Interviewer: A lone tryptophan sits in a helix of our target, a restriction endonuclease from Halobacteriales, or possibly one domain of it. The target sequence is MGAFADDPDAPLVLVEVEVRRADPANNPVKLARYADAGDFDRPVRLAHVFTDYYDLADGVSSKRENAEFVGDLAARSLDGFDYEPYSLPVSPPKRGSDPPEGWRDAVDALAAEIPR

The starting design, a 93-residue minibinder, is FTRAEFDVDTERLTLFDEDGREVDSFPLAVDDPLGTPVFAFRKGGLLMVLTLNFGPPEDAEERAENLAFAREFAAVPAGDAEDLVPAVFRRRR

Co-folded model of the target and the binder:
Amino acid sequence: MGAFADDPDAPLVLVEVEVRRADPANNPVKLARYADAGDFDRPVRLAHVFTDYYDLADGVSSKRENAEFVGDLAARSLDGFDYEPYSLPVSPPKRGSDPPEGWRDAVDALAAEIPR
Amino acid sequence: FTRAEFDVDTERLTLFDEDGREVDSFPLAVDDPLGTPVFAFRKGGLLMVLTLNFGPPEDAEERAENLAFAREFAAVPAGDAEDLVPAVFRRRR
């Protein structure tokens, strides 16, 4: 049963941007719990976006790995819940600092990737 | 819809039309119940809700900086800030 752009039952797209949150896995946990409880009246797509804050010099942050594991598991286990992780190559600005050069272009490119 | 409100106690976002009538409601996950930047808009006929999770700010100045950045961020995917409906966080009295 597909969702259509002009259908009032079209999927709800939740874009959650993890700028520098300490526990990004909490997003898919809570949203999956809501979905399992029947709290959504339509299909939900979670577009889970991670900034460069979660990149390590020698690998991928376990915080991101854990979030993606839970989100993917929930999407496989629950009807009407989809999950897709995305990378936003932007280092979040520190307090009092300007955003990094080119951040708008990075966001624009990301927005083109999340049509559904 | 022209207005969005997030109820901190129920953790639900509610959308209202020009006449103040509720037209949609669903739960959200936010990182700061005192105020997380949340924006609602339509794109390609789909209802989009954008949430930026910064973690708890240390003070009001950091919260304001986070919100200012989030507003500029959200304007990019929405295409025009006029189409962007920010959520007002409410709590029960």
């Amino acid at each position: 049963m597909g969702a259509f752009a002009d259908d009032p039952d079209a999927p709800l797209v939740l874009v959650e941007v993890e700028v520098r949150r300490a526990d990004p896995a909490n997003n898919p946990v809570k949203l999956a719990r809501y979905a399992d409880a029947g709290d959504f009246d339509r299909p939900v797509r979670l577009a889970h976006v991670f900034t460069d804050y979660y990149d390590l010099a020698d690998g991928v942050s376990s915080k991101r790995e854990n979030a993606e594991f839970v989100g993917d598991l929930a999407a496989r286990s629950l009807d009407g819940f989809d999950y897709e992780p995305y990378s936003l190559p932007v280092s979040p600005p520190k307090r009092g600092s300007d955003p990094p050069e080119g951040w708008r272009d990075a966001v624009d490119a990301l927005a083109a990737e999340i049509p559904r | 819809f022209t207005r969005a409100e997030f109820d901190v106690d129920t953790e639900r976002l509610t959308l209202f039309d020009e006449d103040g009538r509720e037209v949609d409601s669903f739960p959200l996950a936010v990182d700061d119940p005192l105020g997380t930047p949340v924006f609602a808009f339509r794109k390609g006929g789909l209802l989009m809700v954008l949430t930026l999770n910064f973690g708890p700010p240390e003070d009001a100045e950091e919260r304001a900086e986070n919100l200012a950045f989030a507003r500029e961020f959200a304007a990019v995917p929405a295409g025009d800030a006029e189409d962007l409906v920010p959520a007002v966080f409410r709590r029960r009295r």

How do they meet?

Designer: That tryptophan, W103, lies against the binder's first helix. The binder's fifth strand pairs with the target strand running through V13, V15 and V17, while acidic binder residues face target R20 and R95. All structures here are computed, as is every verdict on whether a change helps, hurts or preserves binding; nothing is measured.

Interviewer: What does a binder mutant with S25→V, L28→V and L50→G do?

Designer: It is less likely to bind, by the model, so the start remains the working design. Position 25 has no steady contact either way, but loop residue 28 loosens on target L14, and strand residue 50 nearly loses target V15. Lost hydrophobic packing probably explains it, though the substitutions aren't separated.

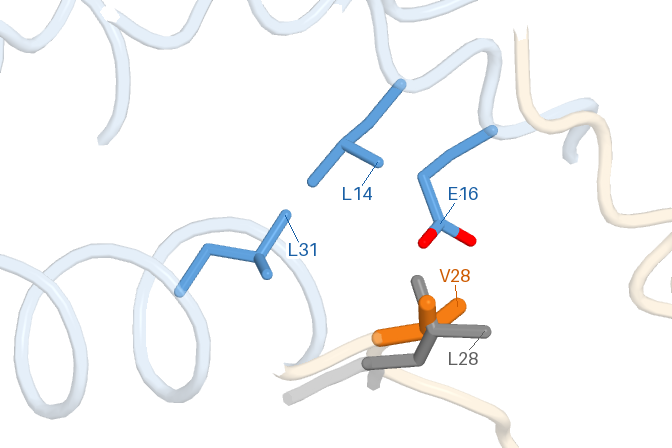
L28→V beside target L14, E16 and L31, with the old side chain gray, the new one orange and target residues blue. In every panel, a dashed line is a polar contact in that particular model; the discussion ignores those that don't recur across predictions.

Interviewer: And T51→I alone?

Designer: The predicted effect is neutral, and T51 stays. Either residue in this strand position rests against target E16 and hydrogen-bonds to target V15 and V17. Those bonds use the backbone, which likely explains the tolerance.

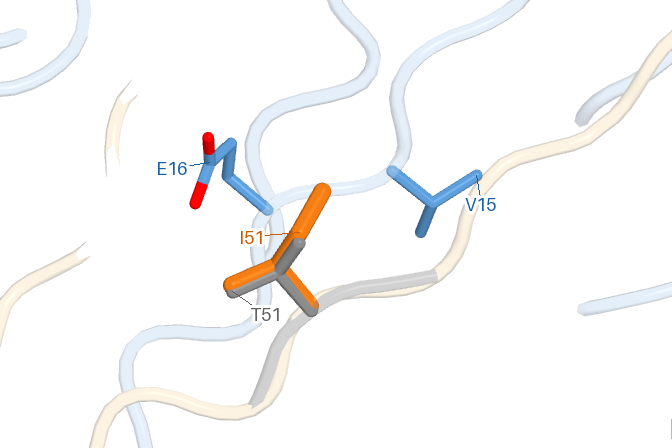
T51→I with target V15 and E16.

Interviewer: What about reversing a charge with E72→R?

Designer: The model finds no real difference, so it isn't kept. This helix position still lies against target W103. It trades a salt bridge with target R104 for one with target D98, and now puts like charge near R104.

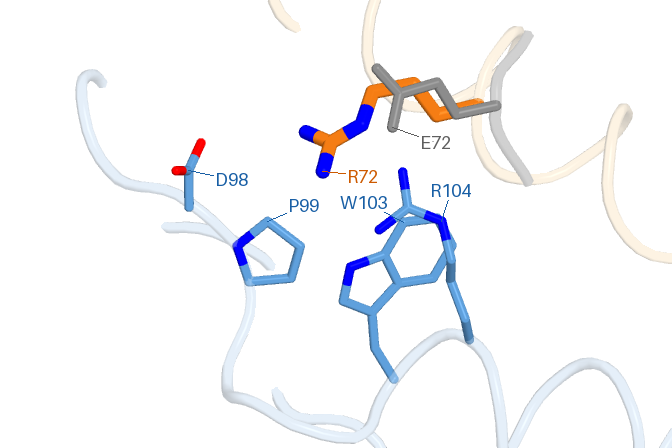
E72→R among target D98, P99, W103 and R104.

Interviewer: How do F26→R, L28→Y and L52→Q fare together?

Designer: The predicted effect is strongly negative, and they are discarded. Binder F26 lay against target L12 and F40, L28 against target L14, and L52 against target V19. The mutant can't be placed reliably, so its contacts are unknown. Charged, bulky or polar replacements plausibly disrupt these hydrophobic patches.

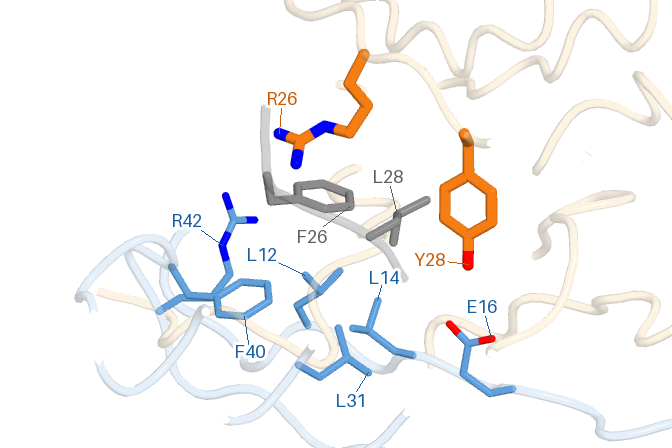
F26→R and L28→Y laid onto the working design's pose, near target L12, L14, L31 and F40.

Interviewer: Suppose we take G55→Y.

Designer: Predicted binding holds level, and glycine stays. It only grazed target R21, whereas tyrosine in this loop lies against target R20, R21 and A22 and adds a backbone bond to R20. Binder N66 loses its own bond to R20, perhaps offsetting that.

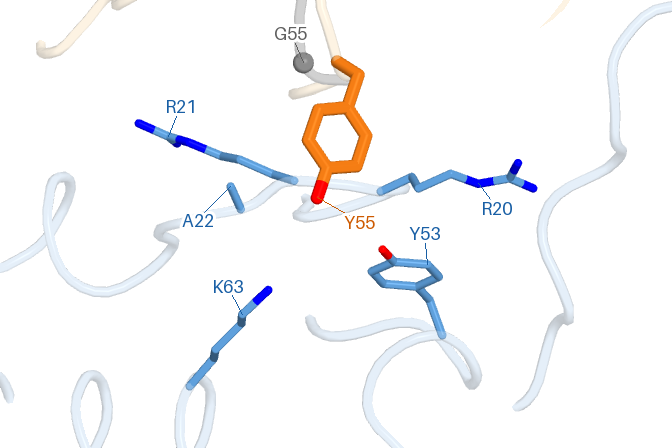
G55→Y beside target R20, R21 and A22.

Interviewer: What happens with F1→P, T51→I and E72→R combined?

Designer: This mutant is more likely to bind, by the model, and becomes the working design. The contacts don't explain why. Position 1 has no steady contact, I51 does what threonine did, and R72 stays on target W103 but loses the salt bridge to target R104. The latter two were neutral alone, yet that doesn't establish proline as the cause.

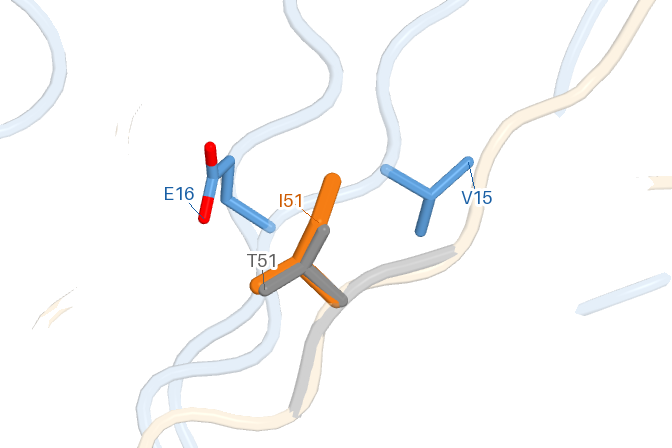
T51→I with target V15 and E16.

Interviewer: And P77→F on that background?

Designer: The predicted effect is positive, and F77 joins the working design. Proline at this helix position merely brushed target V107 and A111. Phenylalanine nestles against both, plus target V15, L110 and I114. It apparently fills a hydrophobic pocket between the target's strand and helix.

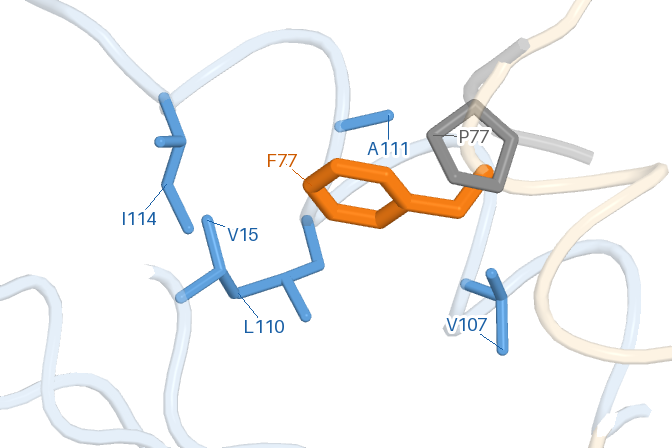
P77→F among target V15, V107, L110, A111 and I114.

Interviewer: What of V8→E, P37→F and E62→D?

Designer: The prediction hardly moves, so none is adopted. Loop positions 8 and 37 have no steady contact. The shorter acid at helix position 62 stays against target R95 but loses its salt bridge to target R20. Binder D31 gains one with target R21, possibly compensating.

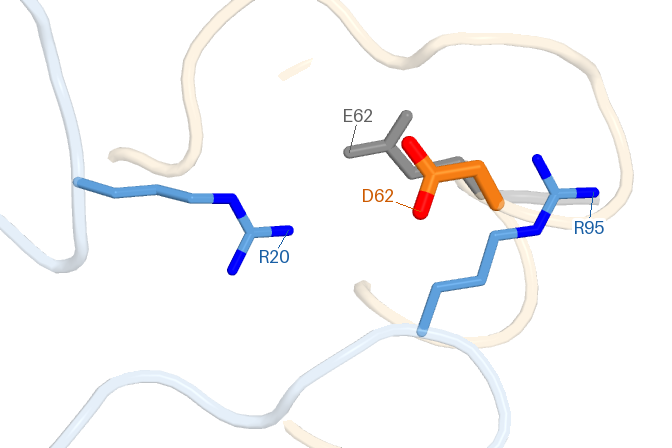
E62→D with target R20 and R95.

Interviewer: Does M48→A matter?

Designer: Not appreciably, by the model, and methionine stays. Alanine gives up most of this strand position's contact with target V13, which suggests that contact is dispensable.

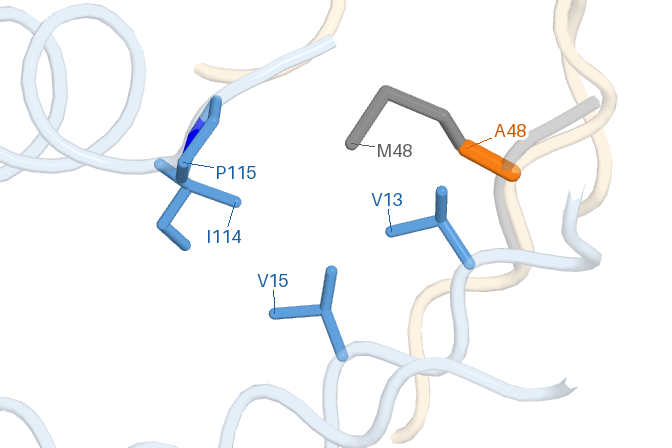
M48→A near target V13, V15, I114 and P115.

Interviewer: How about R12→V, M48→L and L50→S?

Designer: Here the predicted effect is negative, and we drop them. Strand position 12 loses only a glancing contact with target D39, and L48 still covers target V13. Small, polar S50 scarcely reaches target V15. It is my main suspect, since the mutant with glycine there also suffered, although neither isolates that position.

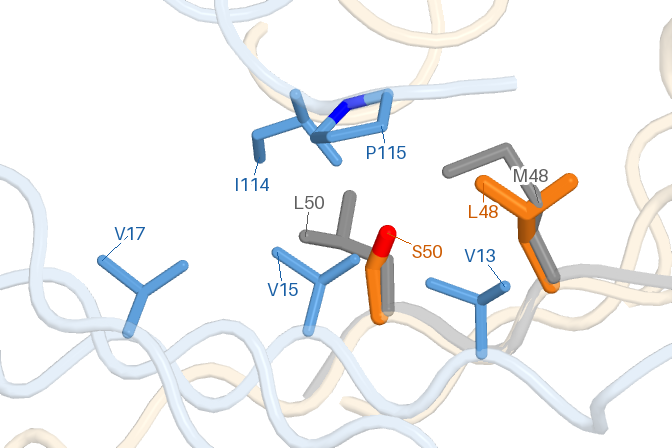
M48→L and L50→S near target V13, V15 and V17.

Interviewer: And P37→F, E62→D and V76→I?

Designer: That mutant is about as likely to bind, by the model, and is set aside. F37 makes no steady contact, and D62 only skims target R20 and R95. In the helix, I76 meets target W103, R104, V107 and D108 just as valine did, so its extra carbon finds no new partner.

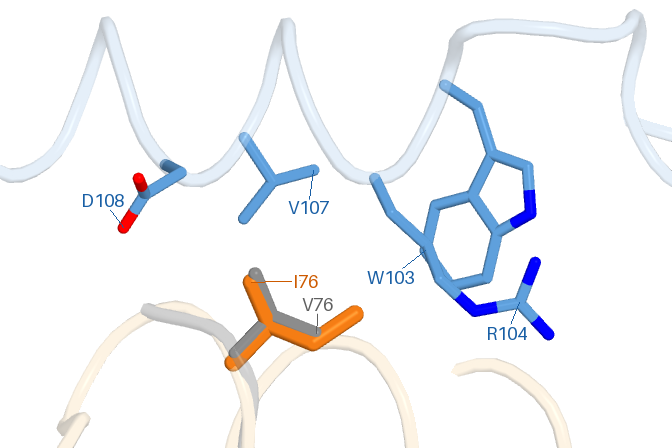
V76→I against target W103, R104, V107 and D108.

Interviewer: What comes of L50→I, E61→D and F69→W?

Designer: A neutral predicted effect, leaving the working design alone. I50 keeps target V15 and adds V17. In the helix, W69 keeps target P93, P99 and W103 and adds V19 and V90, while D61 loses the salt bridge to target R95. Broader packing doesn't automatically help.

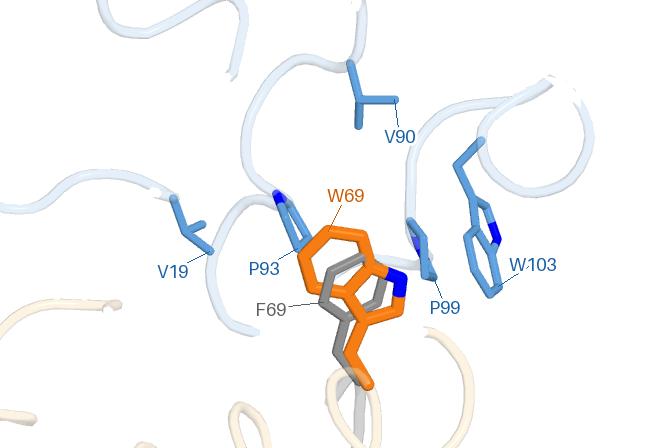
F69→W among target V19, V90, P93, P99 and W103.

Interviewer: What if we revert with R72→E?

Designer: Modelled binding is essentially unchanged, so R72 stays. Glutamate restores the salt bridge with target R104, and both residues lie against target W103. Charge seems to matter little here.

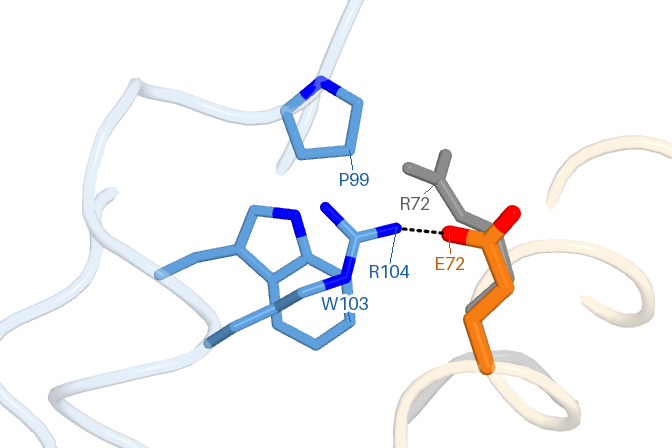
R72→E beside target P99, W103 and R104.

Interviewer: And V8→I, D32→N and R63→V?

Designer: The model sees neither gain nor loss, and none is kept. The two loop positions and helix position 63 lack steady target contacts before and after.

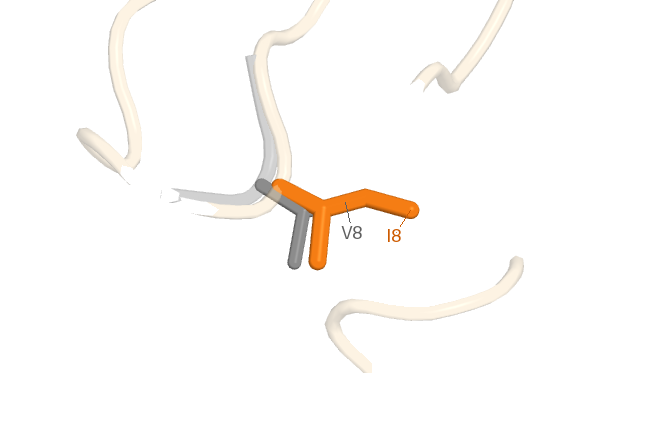
V8→I, with no target residue close enough to draw.

Interviewer: How does the model take G44→D, I51→T and R63→I?

Designer: As another tie, so we carry none forward. Loop position 44 and position 63 don't engage the target. T51 preserves the backbone bonds to target V15 and V17, again suggesting that isoleucine isn't essential.

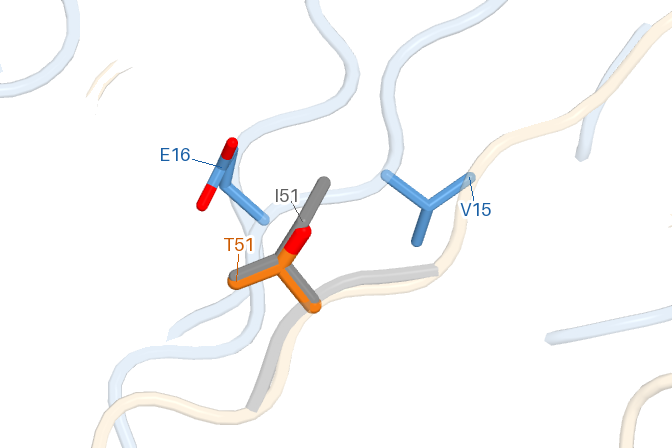
I51→T with target V15 and E16.

Interviewer: What does E61→K do?

Designer: Its predicted effect is negligible, and E61 remains. Glutamate formed a salt bridge with target R95, while lysine has no steady partner. Other binder acids, including D59, pair with that arginine in the working design, so this bridge may be redundant.

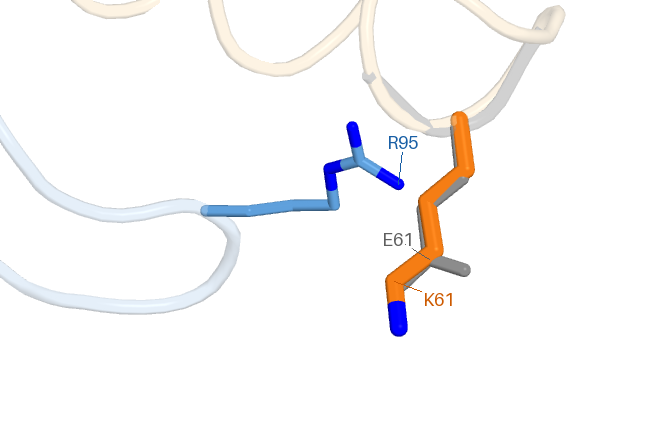
E61→K near target R95.

Interviewer: And L28→I, L47→T and I51→L?

Designer: Binding looks comparable in the prediction, and the working design stands. I28 only brushes target L14, L31 and Y34, so a looser fit there can be tolerated. Strand residue T47 retains leucine's contact with target L12 and backbone bond to target V13. L51 likewise preserves the strand pairing.

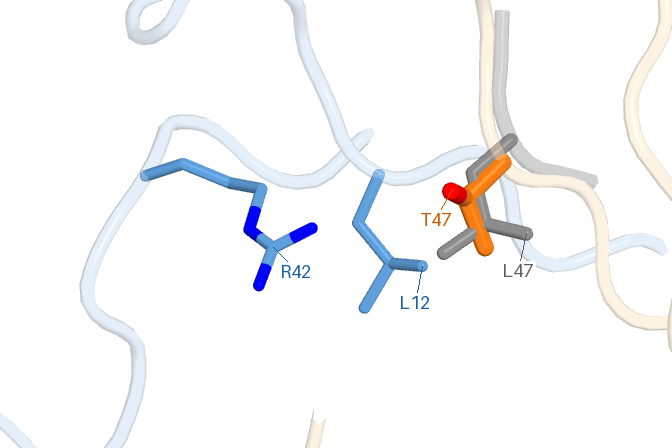
L47→T beside target L12 and R42.

Interviewer: What about E62→Q, F69→L and F77→N?

Designer: By the model, the mutant is less likely to bind, so we leave it. Q62 loses the salt bridge to target R20, L69 no longer reaches target W103, and polar N77 largely vacates the hydrophobic pocket. Phenylalanine's earlier benefit implicates position 77, but all three may contribute.

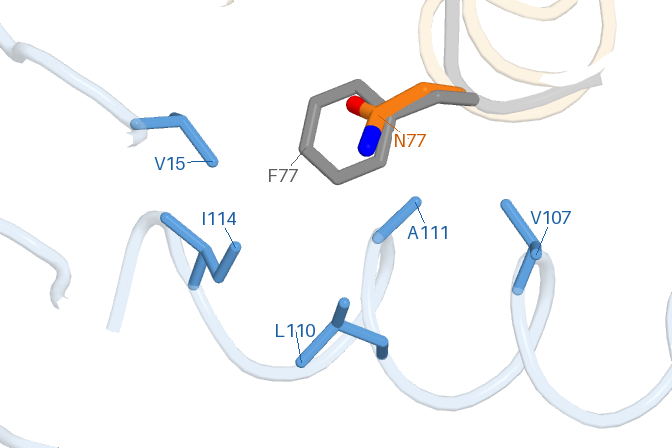
F77→N among target V15, V107, L110, A111 and I114.

Interviewer: Which design is best overall?

Designer: The one carrying F1→P, T51→I, E72→R and P77→F. By the model, it is far more likely to bind than the start, and its interface is predicted with confidence. Its sequence is PTRAEFDVDTERLTLFDEDGREVDSFPLAVDDPLGTPVFAFRKGGLLMVLILNFGPPEDAEERAENLAFARRFAAVFAGDAEDLVPAVFRRRR

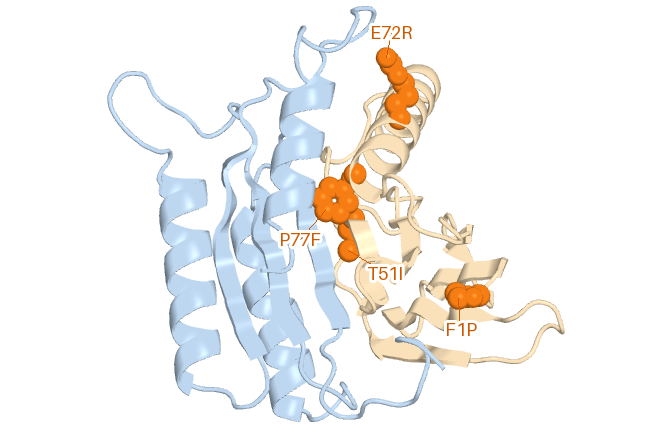
The final complex, with the target pale blue, the binder pale orange and side chains that differ from the start as orange spheres.

Interviewer: So what does this target want from a binder?

Designer: The predictions favor a paired strand flanked by hydrophobic packing. Binder positions 47, 49, 51 and 53 supply backbone bonds along target V13 to V19, with some side-chain freedom at 47 and 51. The clearest preference is phenylalanine at 77, in the pocket around target V15, V107 and I114.

Evidence from combined substitutions also favors leucine or isoleucine at 50, an aromatic at 69 against target W103, and retaining the hydrophobic residues at 26, 28 and 52. Individual salt bridges from 61 and 72 appear optional. Avoid small or polar residues at 50 and 77, and avoid putting charged or polar groups into the hydrophobic patches along the target's strand.